Shaping a minibinder against a GCN5-related N-acetyltransferase

A tryptophan at the end of a helix is the landmark of this site, offering a broad aromatic ring among hydrophobic and charged neighbours. It belongs to our target, a GCN5-related N-acetyltransferase from Cyanophyceae.

Here is the target: MLSSEKVTLRPATKADAPLFYRVIDQTMREFIVATWGAWNEERVQRESLENSASPNAQVIQVGNVPVGVLVVERKPTYIQVQQIYLLPDHQRKGIGRYLIEGIIAEATHGNLSVRLRVLTLNPAKQFYEKLGFVVTETSHEFYFMERVPLPRGLFT

And here is the starting binder, 83 residues forming three helices: MSRKHREFVAVLRRAREVIRRYRASGEKDPALAAEVQNLLEELGAMQVLFGISPDPSNPDFSEEVRRAYREAMEVMRRIKARQ

Modelled complex:
Amino acid sequence: MLSSEKVTLRPATKADAPLFYRVIDQTMREFIVATWGAWNEERVQRESLENSASPNAQVIQVGNVPVGVLVVERKPTYIQVQQIYLLPDHQRKGIGRYLIEGIIAEATHGNLSVRLRVLTLNPAKQFYEKLGFVVTETSHEFYFMERVPLPRGLFT
Amino acid sequence: MSRKHREFVAVLRRAREVIRRYRASGEKDPALAAEVQNLLEELGAMQVLFGISPDPSNPDFSEEVRRAYREAMEVMRRIKARQ
Repeated sequence: MLSSEKVTLRPATKADAPLFYRVIDQTMREFIVATWGAWNEERVQRESLENSASPNAQVIQVGNVPVGVLVVERKPTYIQVQQIYLLPDHQRKGIGRYLIEGIIAEATHGNLSVRLRVLTLNPAKQFYEKLGFVVTETSHEFYFMERVPLPRGLFT
Repeated sequence: MSRKHREFVAVLRRAREVIRRYRASGEKDPALAAEVQNLLEELGAMQVLFGISPDPSNPDFSEEVRRAYREAMEVMRRIKARQ
């Protein structure tokens, strides 16, 4: 059993750097290698430490157990989801959907868009499309995706 | 311009220098190919970990930088196709 009502967030600190590394290593490494052809261990470790120190970085917890990372930047007209990663044992249990739906609700209340990127080789694109995100730009490496606040639902 | 944006541009400029040498070798030098891959992985890590990417909505990247990045990735794809 996993209930998204038990999911909490706390600010990250540099002490969380091993978690920031572990989620990338366990969930994104294959996509990074497939996209760019290499994996530089030292560089990823250094950048994970720097990211854990970001004021926008949070630790995702279930029952006070760290299970992932969430990095979100709030700007005047949109919310940018920079990272949302869960350790493999905590994936496909509704945690990611619950967190993104929470961000969507915050953005809707503030009349803001939500933006994110998905590596083109990562199958997560369809997950975000079901939540109302559309592709606004494509590079060889990324789908850039956005959910606009359309509270009137006007589609003609 | 942020420190990470300047670092991205600096790494990209170095990658372009290695690519010029790689092309001059007829795209056959495996050491230069490996160096291109490592430099482009570094740029990839920055994009994944910090959300800095040469996309059209990022005002810290000029069209010249975006074009240079796309050109570097074309070389990378040729390297991968030969492996």

The structures are computed, and so is every effect on binding that we discuss; none is measured. Each candidate makes one replacement in the template, meaning the best design so far.

We begin in the binder's third helix with R77->E, which ranks about level with the template. Arginine lies against the target's H140 and hydrogen-bonds to it, whereas glutamate only grazes it. That bond seems to contribute little, and we keep the starting design.

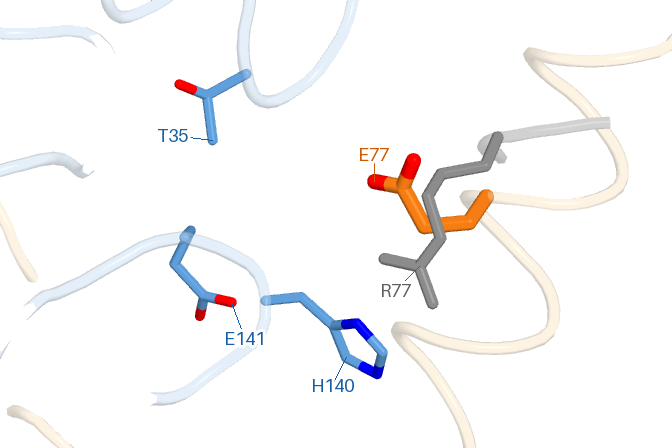
R77->E near target T35, H140 and E141, with the old side chain in gray, the new one in orange and target residues in blue. Dashes in these pictures mark polar contacts in a single prediction; the description keeps to bonds found in a majority of the models.

In the same helix, Y69->F is predicted to impair binding. Tyrosine rests against the target's E141, but the phenylalanine candidate cannot be placed reliably. Only a hydroxyl separates the two side chains, so that polar group probably matters here.

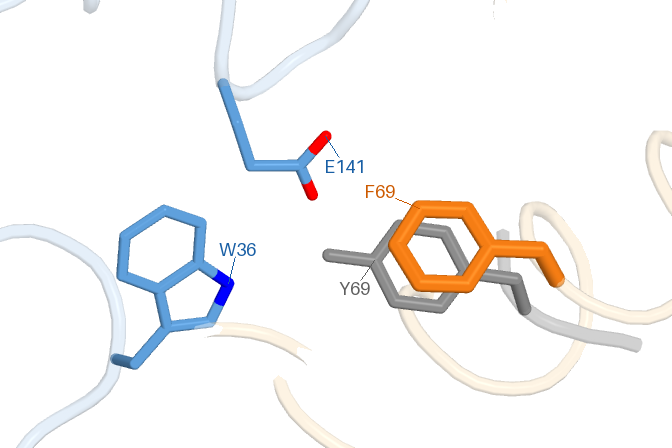
Y69->F beside target W36 and E141.

F50->E, in the binder's second helix, leaves the ranking essentially unchanged. The ring lies across target E47, E50 and N51. The new glutamate still touches target E47 but brings its negative charge near both acids. Meanwhile, binder E7 gains a salt bridge to target R43, so gains and losses may cancel.

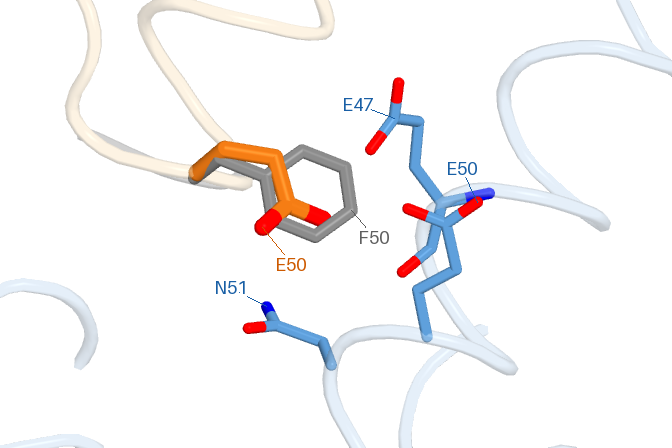
F50->E facing target E47, E50 and N51.

E42->Q also makes no appreciable difference to predicted binding. This second-helix glutamate forms a salt bridge with the target's R43, and glutamate keeps the contact without the charge. The charge pairing appears dispensable.

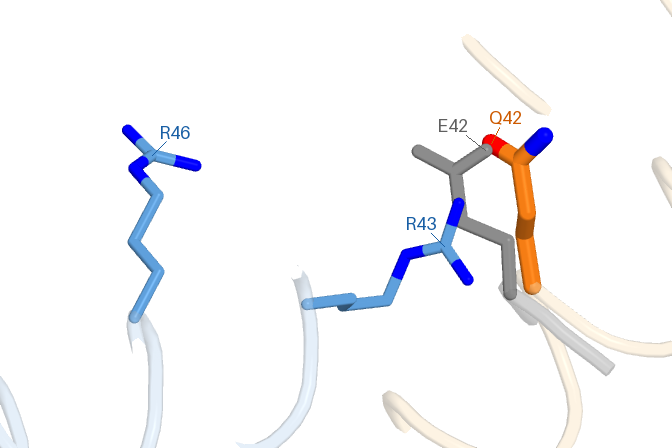
E42->Q with target R43 and R46.

With G44->Y, the candidate ranks lower. Glycine, in the binder's second helix, just brushes the target's W36, and with tyrosine there is no trustworthy bound arrangement to inspect. A large ring may simply have nowhere to go.

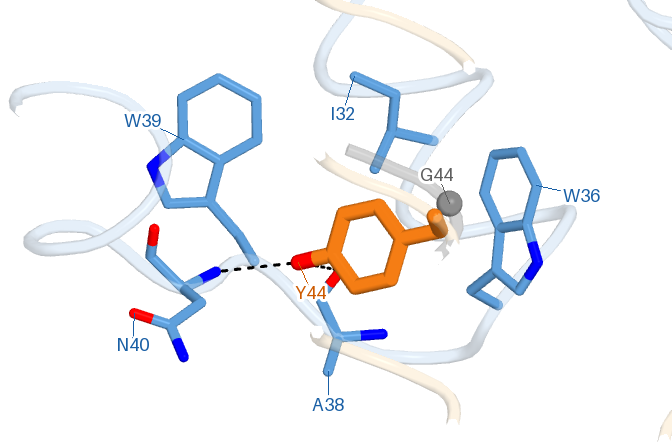
G44->Y among target I32, W36, A38, W39 and N40.

A smaller replacement, G44->T, is likewise predicted to impair binding. Again, glycine's light contact gives way to an uncertain placement. Together, these candidates suggest that having no side chain here lets the helix approach the target's W36.

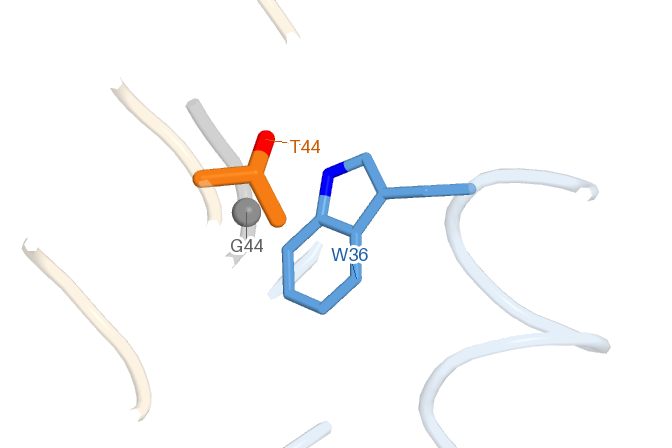
G44->T next to target W36.

One turn along the helix, V48->Q ranks below the template. Valine nestles against the target's I32 and W36, while the glutamine candidate has no dependable modelled position. The likely difficulty is that an amide needs hydrogen-bond partners, which a hydrophobic patch supplies poorly.

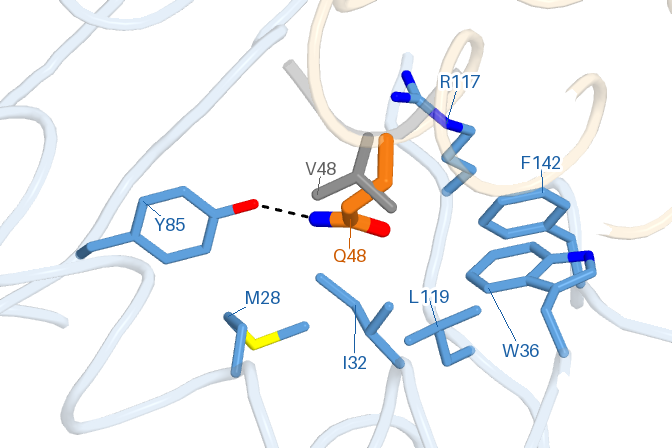
V48->Q amid target residues including I32, W36, L119 and F142.

Next door, Q47->Y is expected to impair binding. Glutamine leans on the target's F142 and makes a backbone hydrogen bond with target R117. The tyrosine complex is too uncertain for its contacts to explain the loss, though crowding is plausible.

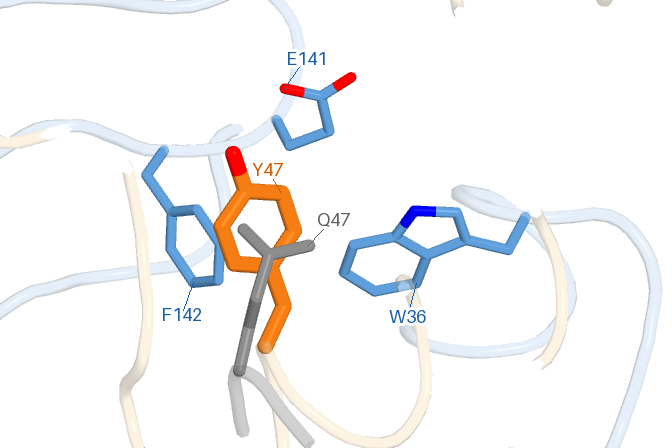
Q47->Y near target W36, E141 and F142.

In the loop after the binder's second helix, D55->N is predicted to improve binding. Aspartate touches the target's F144. Asparagine keeps that contact and also meets target E137, hydrogen-bonding to it, while binder S57 gains hydrogen bonds to the same glutamate. Exchanging a negative charge for a hydrogen-bond donor probably lets the loop settle beside this acid. This candidate becomes the template.

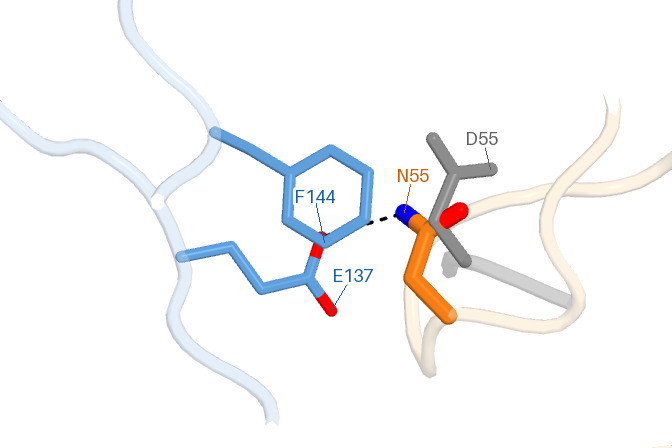
D55->N with target E137 and F144.

F50->Y ranks lower than this new template. Phenylalanine spans target E47, E50 and N51; tyrosine retains the E47 contact and hydrogen-bonds to target R43 and R46. Other contacts rearrange. Although some are gained, binder K4 and E41 lose their salt bridges to target E50 and R43, respectively, and binder L49 loses a backbone hydrogen bond with target Q83. The new bonds may cost more than they return.

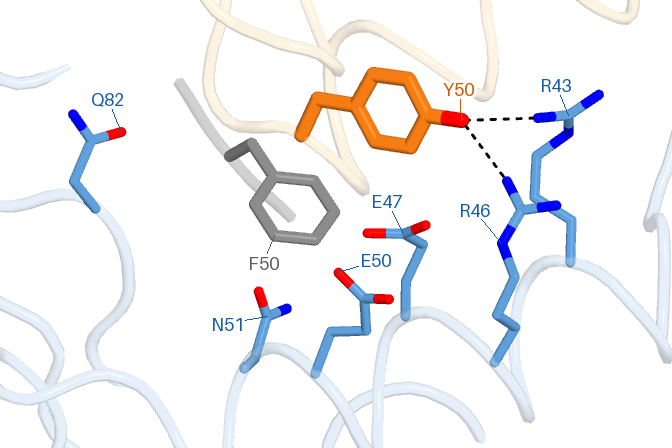
F50->Y among target R43, R46, E47, E50, N51 and Q82.

For L49->Y, predicted binding holds steady. This second-helix leucine contacts the target's I24 and E47. Tyrosine touches both, extends against target S48 and N51, and hydrogen-bonds to that serine. There seems to be room for a ring but no reward for it, so leucine stays.

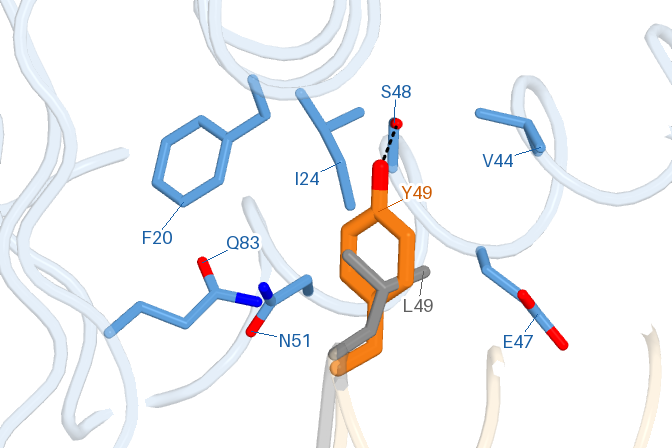
L49->Y surrounded by target residues including I24, E47, S48 and N51.

Over in the first helix, R3->N ranks alongside the template. Arginine forms a salt bridge with the target's E50, while asparagine makes no lasting contact. Water competes well for charged groups, which may be why this bridge counts for little.

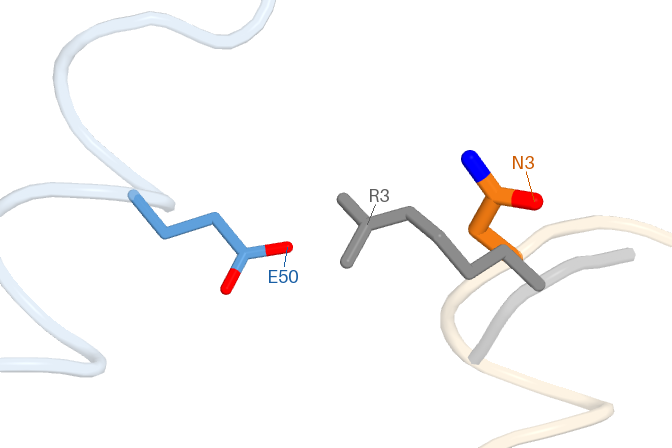
R3->N opposite target E50.

Back in the loop, S53->T ranks higher. Serine touches the target's F144, and threonine reaches both F144 and F142. Its extra methyl group plausibly fits this aromatic surface well enough to outweigh a lost backbone hydrogen bond between binder L49 and target N51. We carry T53 forward with N55.

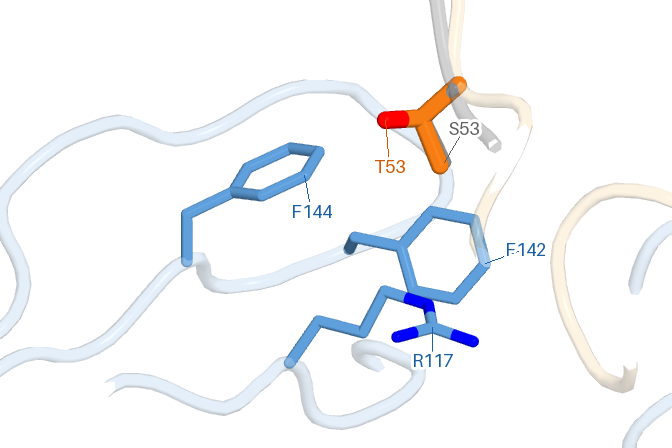
S53->T beside target R117, F142 and F144.

Q47->R is predicted to impair binding severely. Glutamine's contacts with target R117 and F142 give way to a hydrogen bond with target S139 and a salt bridge with target E141. The whole binder shifts, changing contacts as far away as its first helix. Since tyrosine also ranks lower here, the position seems to suit glutamine's size, even when a longer residue finds attractive partners.

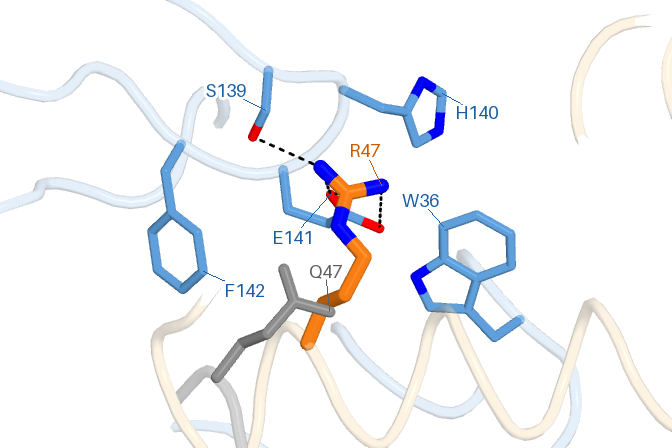
Q47->R with target W36, S139, H140, E141 and F142.

The candidate with E74->G ranks lower. Glutamate only skims the target's H140, and glycine has no persistent contact, so the interface offers little explanation. Glycine's flexibility may destabilize the binder's third helix.

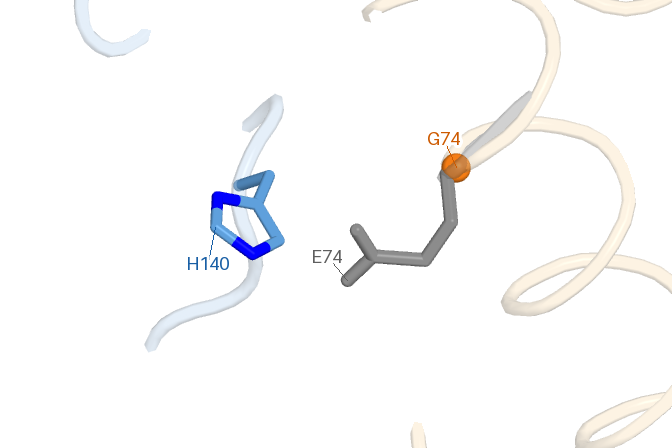
E74->G near target H140.

Now consider F50->G, which is predicted to improve binding. The ring's contacts with target E47, E50 and N51 dwindle to a faint touch on E47, while binder K4 and E7 gain salt bridges to target E47 and R43, respectively. Removing bulk may help these charges meet. That reading fits tyrosine ranking lower, and glutamate breaking even by trading some bulk for repulsion. G50 joins the template.

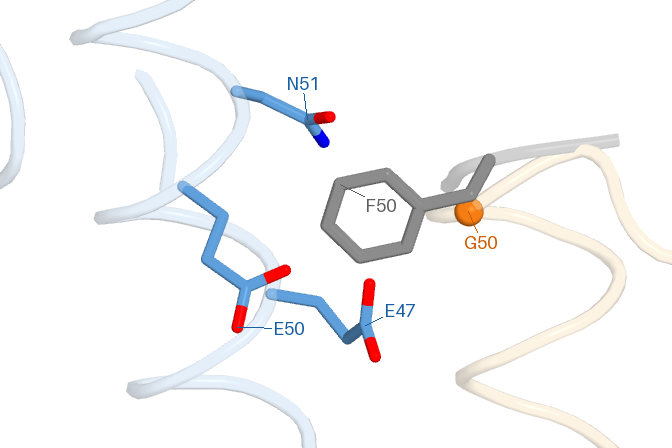
F50->G facing target E47, E50 and N51.

E41->G, also in the second helix, ranks higher again. In the template, glutamate lies against target I32, W36, A38, W39 and N40 and hydrogen-bonds to the backbone of N40. Glycine retains very little of this, but binder Q47 now reaches target W36, and binder T53 reaches target R117. Perhaps the long side chain hinders a closer fit elsewhere. We keep G41.

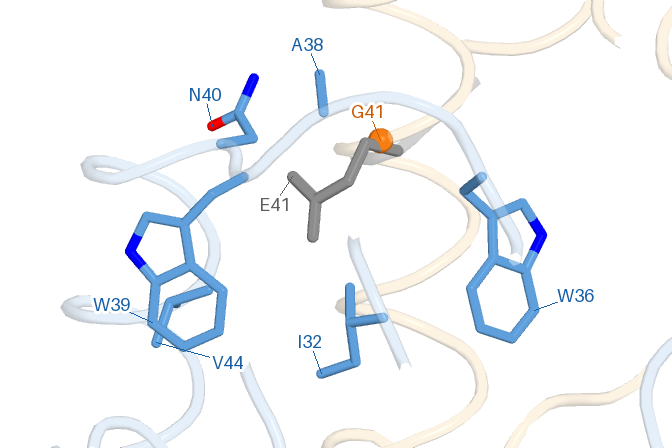
E41->G among target I32, W36, A38, W39, N40 and V44.

At the start of the binder's loop, G51->Q has little effect on the ranking. Glycine is marginally in contact with target Q82 and R117, and glutamine hydrogen-bonds to the backbone of the former and to the latter. Binder T53, however, loses its contact with that arginine, possibly offsetting the gain. Glycine remains.

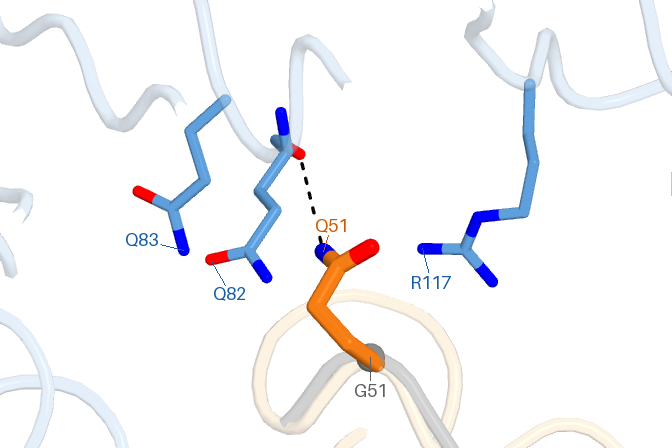
G51->Q beside target Q82, Q83 and R117.

With Q37->N, in the second helix, predicted binding stays much the same. Either amide sits at the fringe of the target's W36, G37 and A38, so shortening it changes little, and the template stands.

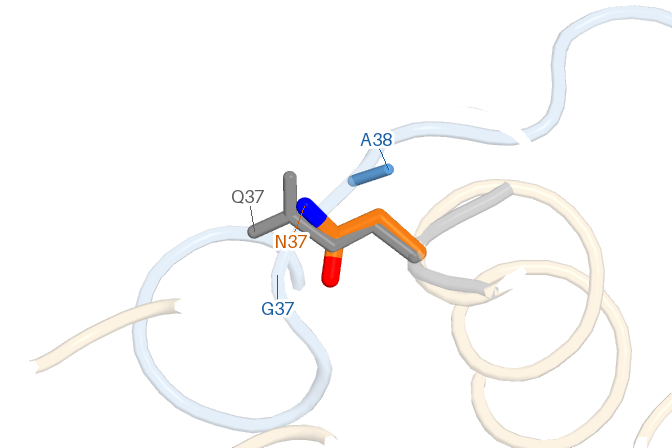
Q37->N near target G37 and A38.

The best design overall combines D55->N, S53->T, F50->G and E41->G. It ranks far higher than the start, and its interface is predicted with confidence.

Its sequence is: MSRKHREFVAVLRRAREVIRRYRASGEKDPALAAEVQNLLGELGAMQVLGGITPNPSNPDFSEEVRRAYREAMEVMRRIKARQ

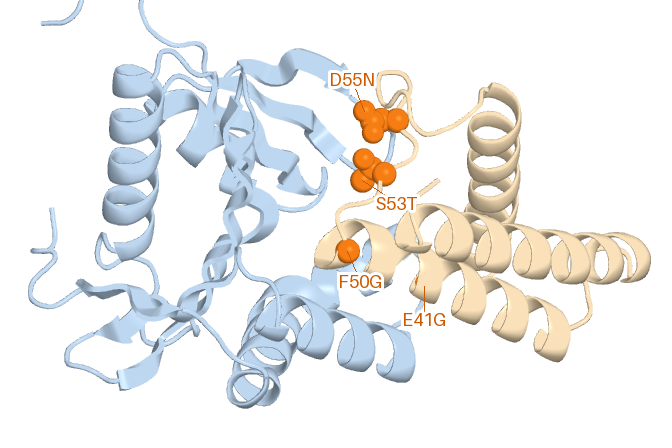
The whole final complex, with the target in pale blue, the binder in pale orange and the side chains that differ from the start as orange spheres.

So what does this target want? The predictions favor a second helix that offers hydrophobic V48 to the target's I32, W36, L119 and F142, with binder Q47 alongside and leucine or tyrosine at position 49. From the third helix they favor Y69, which hydrogen-bonds to target W36 in the final model. Binder M73 and M76 also cover that tryptophan, although no candidate tests them. In the loop, they favor T53 against the target's F142 and F144, and a neutral hydrogen-bond donor, N55, beside target E137.

The predictions also favor leaving room, with glycine at binder positions 41, 44 and 50, though that preference does not extend to position 74. They argue against larger side chains at binder positions 44 and 47, a polar amide at 48, an aromatic ring at 50 and loss of the hydroxyl at 69. Individual salt bridges and hydrogen bonds from binder positions 3, 42 and 77 appear negotiable, and the modelled preference is for side chains that let the central helix and its loop sit close to the target.